The target is a transcriptional repressor from Clostridia, or possibly one domain of it.

Target sequence: MWSSEDMIQELRNRGKRITKQRKIMVDVIAAKRTGDFKEIYYEISKKDPAIGQATVYRMLLTLEEIGAIQRIQGYVVNDNYSCISA

Starting minibinder sequence: GDEEKELIMEFIKEFAKSEEDKEKALKYLEENDLSETGVNASPYIELLRKAKETGEYKGDDEDDDNSVLGQVKAAVDFIIFQILEEIKKQ

Modelled complex:
Amino acid sequence: MWSSEDMIQELRNRGKRITKQRKIMVDVIAAKRTGDFKEIYYEISKKDPAIGQATVYRMLLTLEEIGAIQRIQGYVVNDNYSCISA
Amino acid sequence: GDEEKELIMEFIKEFAKSEEDKEKALKYLEENDLSETGVNASPYIELLRKAKETGEYKGDDEDDDNSVLGQVKAAVDFIIFQILEEIKKQ
């Protein structure tokens, strides 16, 4: 199961800088485990209202690209900790 | 208006990650009046307009969420997302 720390480590391994806002988003996504975009955005905006919707969506795309989450009828954190190969 | 749609379409053509999503989004924009849909592009229009006028973002670091390039890519991806969600309602 992908923890917030696992997501952060993989983002760093892929050359992404971990800003304060990116950590807030990852922490919320990992803690929530599942939800649609509006639910995820709402929880993130409570922690930092300066984080906009497009920024949240970009993080979701990045997390999907590395295999930490998958998009079905919303987003879910994967049960197995594994990275998507290239 | 039509100017705003053309601006959005121009950036979708340049920055859309998926050819399939690009084609769907462009067709939707040609066929629909965004003011009558759930698509909200208004927060991004000034960003995109200035990006087009200056062109300076093309050397920016795309991993910088606060750079013009990072913001343009995020805006395009999110506009496409909203369009695809509207298509699902049909």

All structures and binding effects described here are computed, not measured, and may be mistaken.

The first mutant carries L7I, in the binder's first helix, where L7 makes no lasting contact with the target. Predicted binding is essentially unchanged. I7 also stays out of the interface, so this exchange of similar hydrophobic residues probably matters little. The starting design remains the parent sequence, the best design so far and the one against which each mutant is judged.

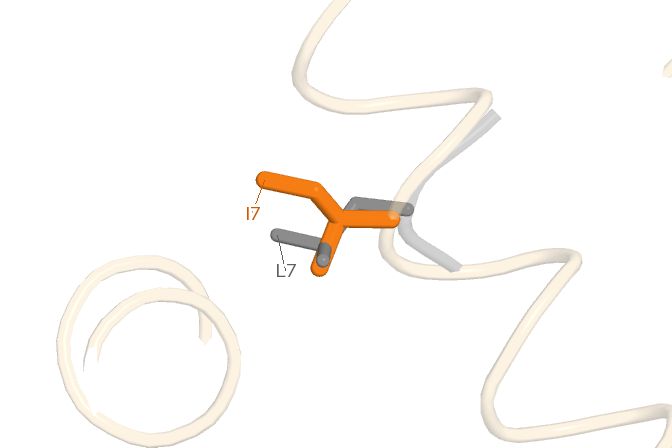
L7I, with no target residue near enough to draw, in the close-up colours of gray for the old side chain, orange for the new and blue for the target. Only one of the repeated predictions is pictured each time, with dashes for its possible hydrogen bonds; the discussion ignores those that don't recur across predictions.

D63E lengthens an acidic side chain in a binder loop. D63 lies against the target's K16 and R17, forms salt bridges with R17 and R22, hydrogen bonds to both through its backbone, and also bonds to the backbone of R17. Predicted binding is much weaker, and the change is dropped. The mutant cannot be placed reliably on the target. Since the charge is preserved, the likely problem is that an extra methylene group moves the carboxylate out of a closely fitted polar site.

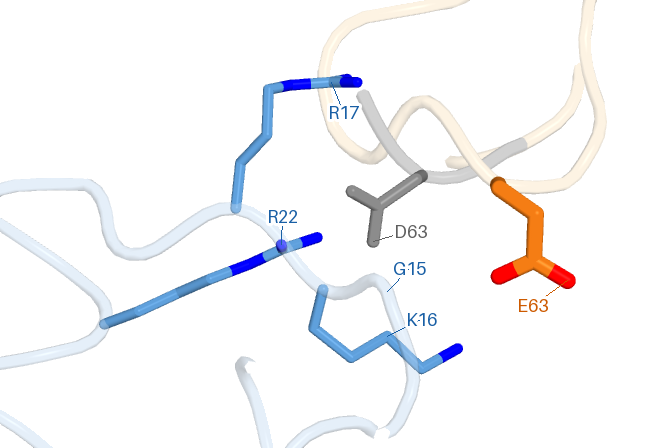
D63E overlaid on the parent's pose, with target G15, K16, R17 and R22.

F78E/F81M/K88F alters the binder's fourth helix. F78 rests against the target's F37, Q53, A54 and Y57, F81 meets F37, Y57 and R71, and K88 sits near the like charge of R71. This mutant has far weaker predicted binding and is discarded. No dependable pose emerges. Burying a carboxylate on a largely nonpolar patch could outweigh any relief of repulsion at position 88, although the changes cannot be judged separately here.

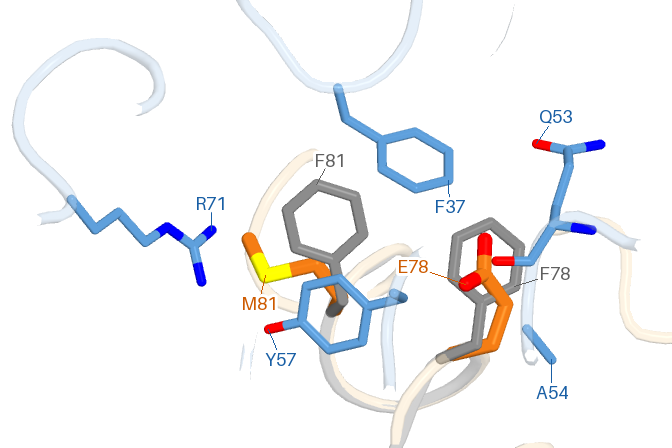
F78E and F81M overlaid on the parent's pose, with target F37, Q53, A54, Y57 and R71.

E62K reverses a charge in the binder loop, at a residue whose backbone hydrogen bonds to the target's R58. Predicted binding becomes much weaker, so E62 stays. The mutant's position on the target is uncertain. Lysine could make the same backbone bond, which suggests that the side chain matters too, plausibly because an acid suits this arginine-rich surface.

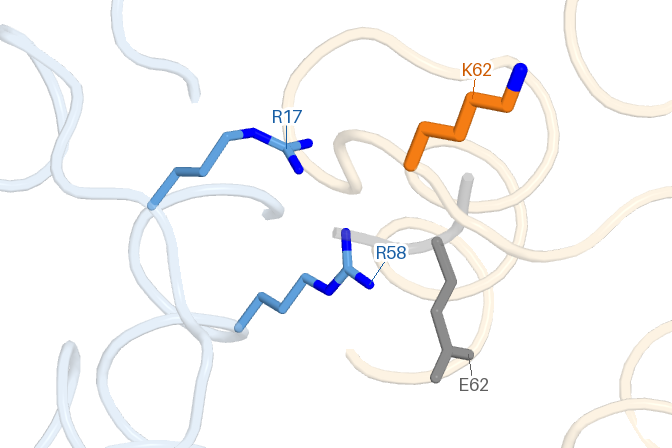
E62K overlaid on the parent's pose, with target R17 and R58.

F81M, taken alone, replaces the binder ring that touches the target's F37, Y57 and R71. Predicted binding is weaker, and the parent sequence stands. M81 retains contact only with Y57. A flexible, narrow side chain apparently covers this patch less well than a broad aromatic ring.

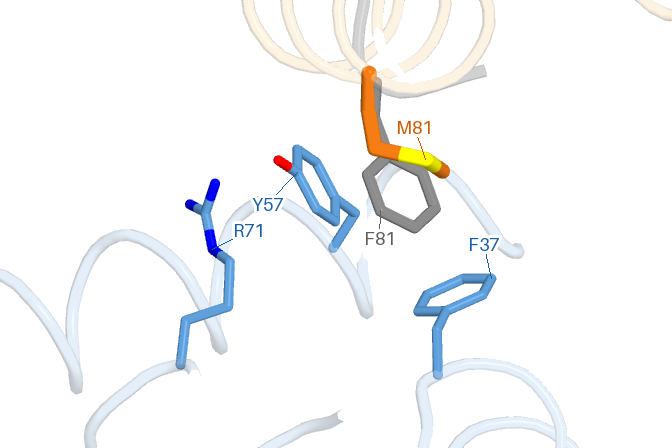
F81M beside target F37, Y57 and R71.

D61E extends the binder loop residue that forms a salt bridge with the target's R17. The result is weaker predicted binding, and D61 is kept. The modelled complex is too uncertain to show whether the bridge survives. Reach may matter here as well as charge, with the shorter acid better placed to meet the arginine.

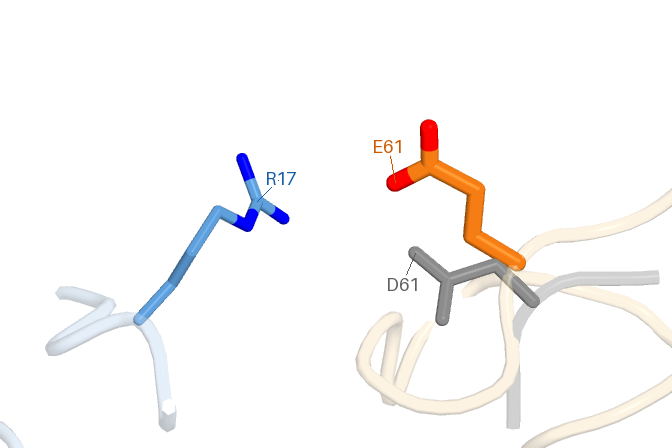
D61E beside target R17.

K17Y/A74M/F81L combines a loop change with two in the fourth helix. The binder's K17 only grazes the target's L61, A74 sits against A54 and R58, and F81 covers F37, Y57 and R71. Predicted binding is far weaker, and none of the changes is retained. With no trustworthy pose, the cause is unclear. Methionine may crowd the space that alanine occupies, and leucine may cover less than phenylalanine.

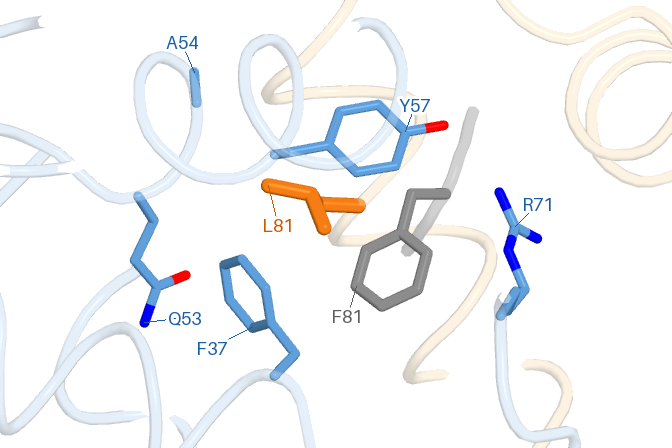
The F81L change, with target F37, Q53, A54, Y57 and R71.

F78W enlarges the binder ring lodged among the target's F37, Q53, A54 and Y57. For this mutant, predicted binding is much weaker, and F78 remains. The model finds no convincing placement. Tryptophan is still aromatic and hydrophobic, so the site probably selects for a particular size and shape.

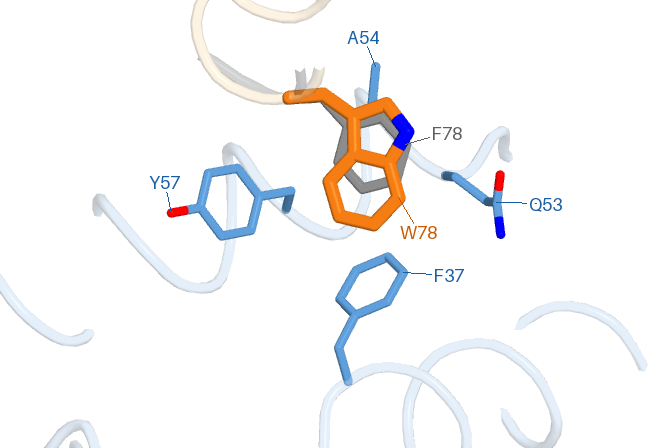
F78W among target F37, Q53, A54 and Y57.

D61G/E62Y/D65V removes three acids from the binder loop. D61 pairs with the target's R17, the backbone of E62 bonds to R58, and D65 forms salt bridges with R22 and R58. Predicted binding is far weaker, leaving the parent sequence in place. The binding geometry is unresolved, but none of the new side chains can form a salt bridge. The loop has presumably lost much of its attraction to the arginines.

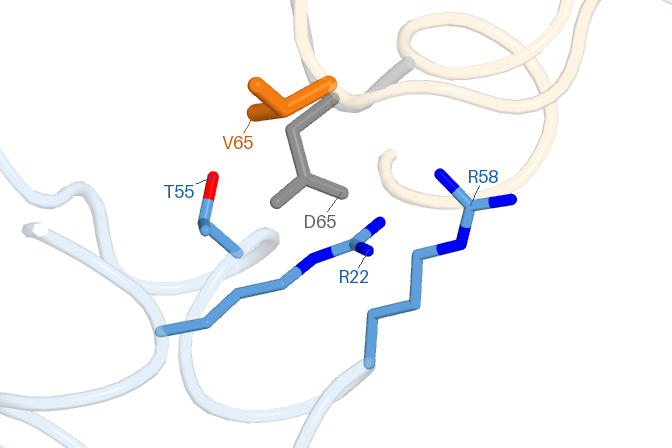
The D65V change overlaid on the parent's pose, with target R22, T55 and R58.

D63T/A75E/F78Q spans the binder's loop and fourth helix. D63 engages the target's K16, R17 and R22, A75 lightly brushes A54, and F78 lies against F37, Q53, A54 and Y57. Much weaker predicted binding follows, and the mutant is set aside. It yields no reliable complex. Both D63 and F78 have already proved sensitive to single changes, so either replacement might be enough, and the effect of A75E is unknown.

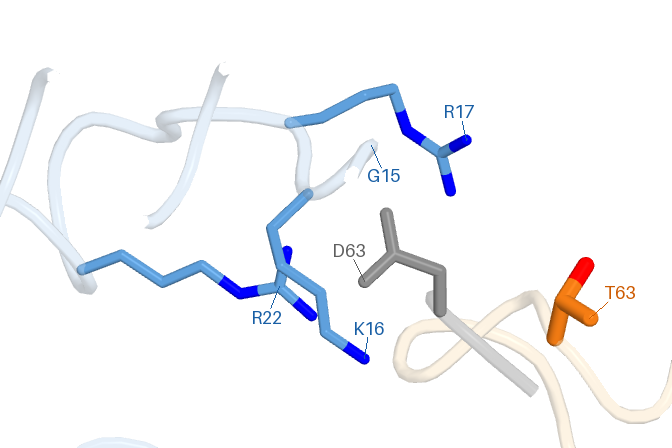
The D63T change overlaid on the parent's pose, with target G15, K16, R17 and R22.

D61W/D65T/D77L replaces three binder aspartates. D61 bridges to the target's R17, D65 to R22 and R58, and D77, in the fourth helix, lies against Y57 and L61. Predicted binding is much weaker, and the changes are not kept. The pose is again doubtful. Loss of the loop's salt bridges is a plausible cause and could mask whatever leucine does at position 77.

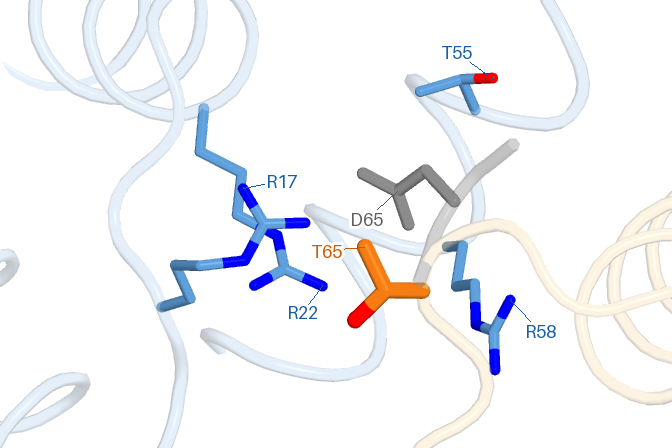
The D65T change, with target R17, R22, T55 and R58.

A41V/K73L/D77Y changes a binder loop residue and two helical ones. A41 has no consistent target contact, K73 just reaches the target's R58, and D77 touches Y57 and L61. Predicted binding is much stronger, and this mutant becomes the parent sequence. L73 now rests against R58, Y77 spreads across Y57, R58 and L61, and V41 stays clear of the target. Elsewhere in the binder, D63 loses its packing and salt bridge with R17, and G70 loses its backbone hydrogen bond to R58. Better nonpolar coverage, including the hydrocarbon stem of R58, probably outweighs these losses, though no single change can be given the credit.

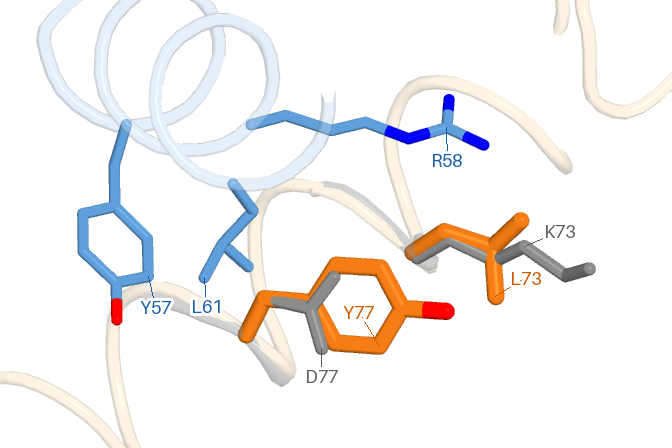
K73L and D77Y, with the old binder overlaid on the new pose, beside target Y57, R58 and L61.

L84Q introduces a polar residue farther along the binder's fourth helix, where L84 has no persistent contact with the target. Predicted binding is stronger, and the change joins the parent sequence. Q84 hydrogen bonds to the target's R71, and the binder's D63 regains its salt bridge with R17. The amide can accept a hydrogen bond from arginine, as leucine cannot, which likely contributes to the gain.

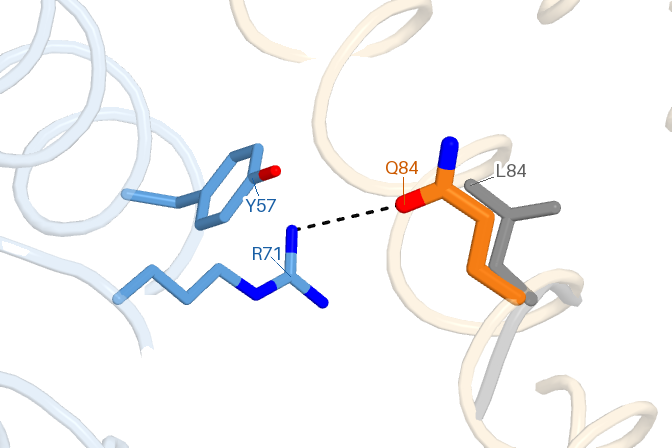
L84Q beside target Y57 and R71.

F78Y/F81V/E85W alters successive turns of the same helix. In the current parent sequence, F78 contacts the target's F37, Q53, A54 and Y57, F81 contacts F37 and Y57, and E85 only skims R71. The mutant's predicted binding is far weaker, so it is not carried forward. No credible pose is obtained. The added hydroxyl at 78 may fit poorly and valine may be too short at 81, but the individual effects are unresolved.

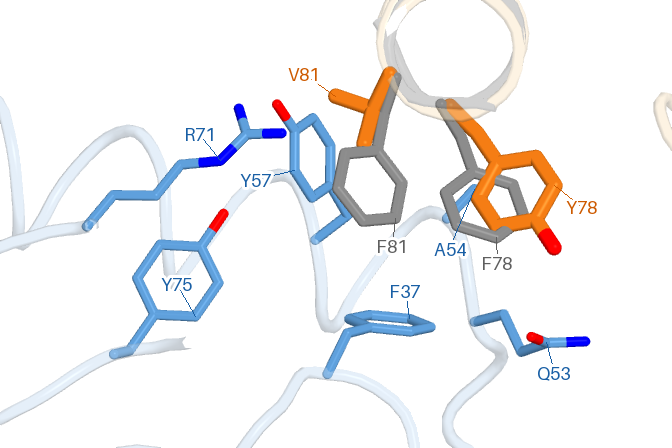
F78Y and F81V overlaid on the parent's pose, with target residues including F37, A54, Y57 and R71.

E62P/L73A/F78M changes both the binder's loop and its fourth helix. E62 now has a salt bridge as well as a backbone bond to the target's R58, L73 leans on that same arginine, and F78 occupies its site by F37, Q53, A54 and Y57. Predicted binding is much weaker, and the parent sequence is retained. The new contacts cannot be established. Proline removes a charge and constrains the loop, alanine shortens the reach toward R58, and methionine lacks a ring, so each could contribute.

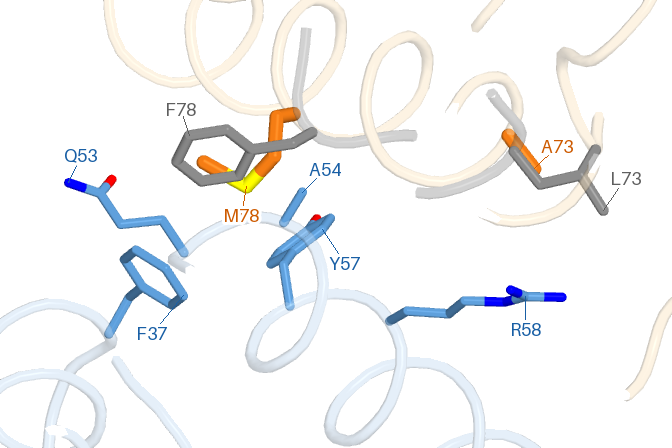
L73A and F78M, with target F37, Q53, A54, Y57 and R58.

D63E is next made in the current parent sequence. Here D63 touches the target's K16, keeps its salt bridges and backbone bonds with R17 and R22, and bonds to the backbone of R17. Once more, predicted binding is much weaker and aspartate is kept. E63 touches K16 and R17, retains its own backbone bonds and bridges to K16 and R22, while the binder's G70 recovers its bond to R58. However, E63 loses both the salt bridge with R17 and the bond to its backbone. The new contacts apparently cannot replace the precise fit of the shorter acid.

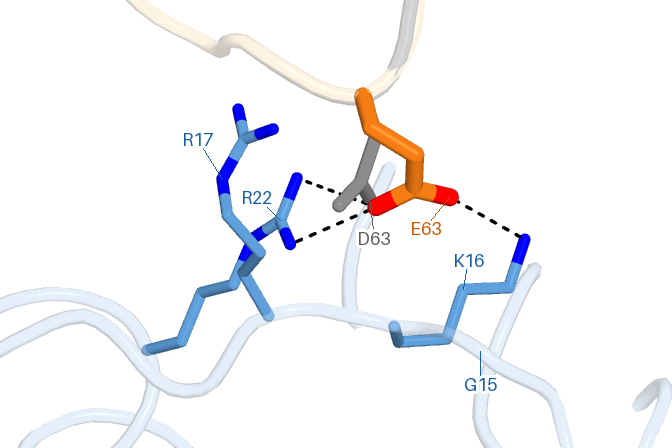
D63E beside target G15, K16, R17 and R22.

Y44P changes a residue in another binder loop, whose ring lies against the target's A54. Predicted binding is far weaker, and Y44 stays. P44 makes no sustained contact with the target. The effect is large for the loss of so modest a contact, so proline may also distort the loop or remove support within the binder.

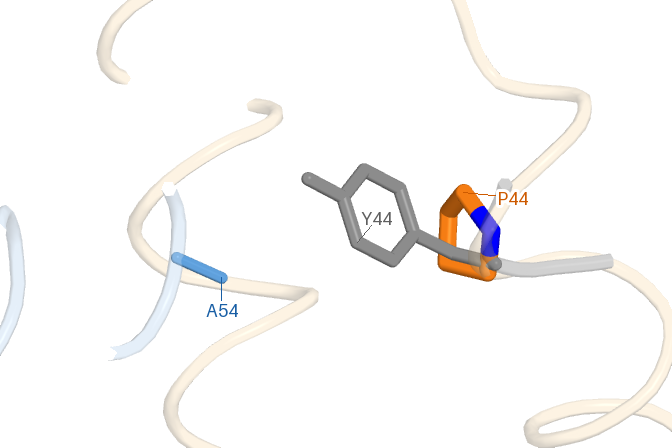
Y44P beside target A54.

K24L lies in the binder's second helix, where K24 does not regularly touch the target. Predicted binding is about the same, and the change is not adopted. L24 is likewise outside the interface, which probably explains the lack of effect.

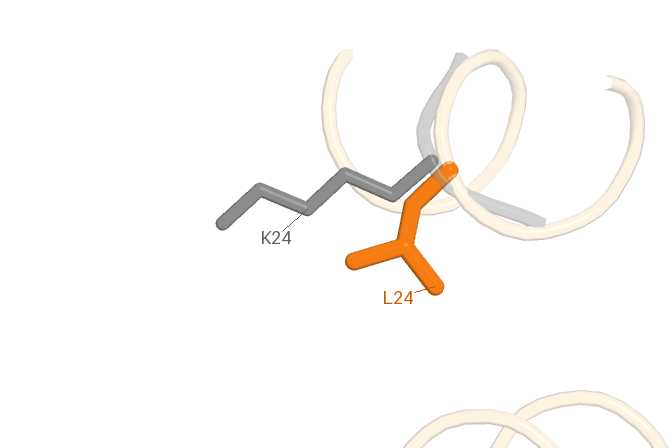
K24L, with no target residue close enough to be shown.

The best design overall carries A41V/K73L/D77Y/L84Q. Its predicted binding is much stronger than that of the starting design, and its interface is modelled with confidence.

Final sequence: GDEEKELIMEFIKEFAKSEEDKEKALKYLEENDLSETGVNVSPYIELLRKAKETGEYKGDDEDDDNSVLGQVLAAVYFIIFQIQEEIKKQ

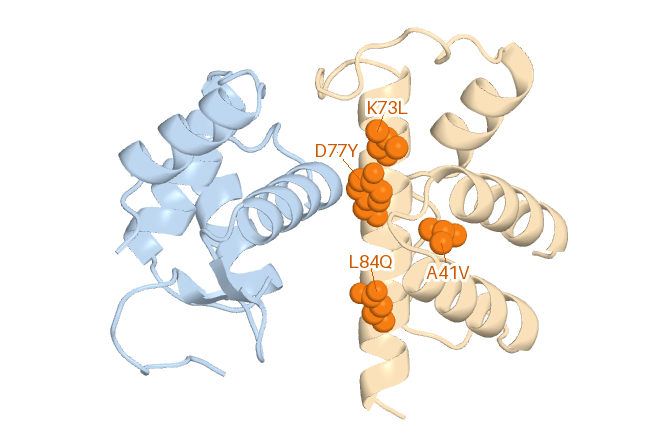
The whole final complex, with the target pale blue, the binder pale orange and the side chains that differ from the start as orange spheres.

Against this target, the predictions favor an acidic loop paired with a largely hydrophobic helical face. The loop meets the target's R17, R22 and R58, with aspartate preferred to glutamate at binder position 61 and especially at 63. An acid also suits 62, and D65 supplies a salt bridge to R22, although it was only changed alongside other residues.

On the helix, the predictions favor phenylalanine at 78 and 81, against the target's F37 and Y57. Leucine at 73 and tyrosine at 77, supported as part of a combined change, extend coverage over the target's Y57, R58 and L61. The binder's small A74 and aromatic Y44 adjoin the target's A54, while glutamine at 84 offers a hydrogen bond to R71. The changes to avoid, on these predictions, are lengthening the aspartates at 61 and 63, removing or reversing the loop's negative charge, enlarging the ring at 78, giving up the ring at 81, and placing proline at 44.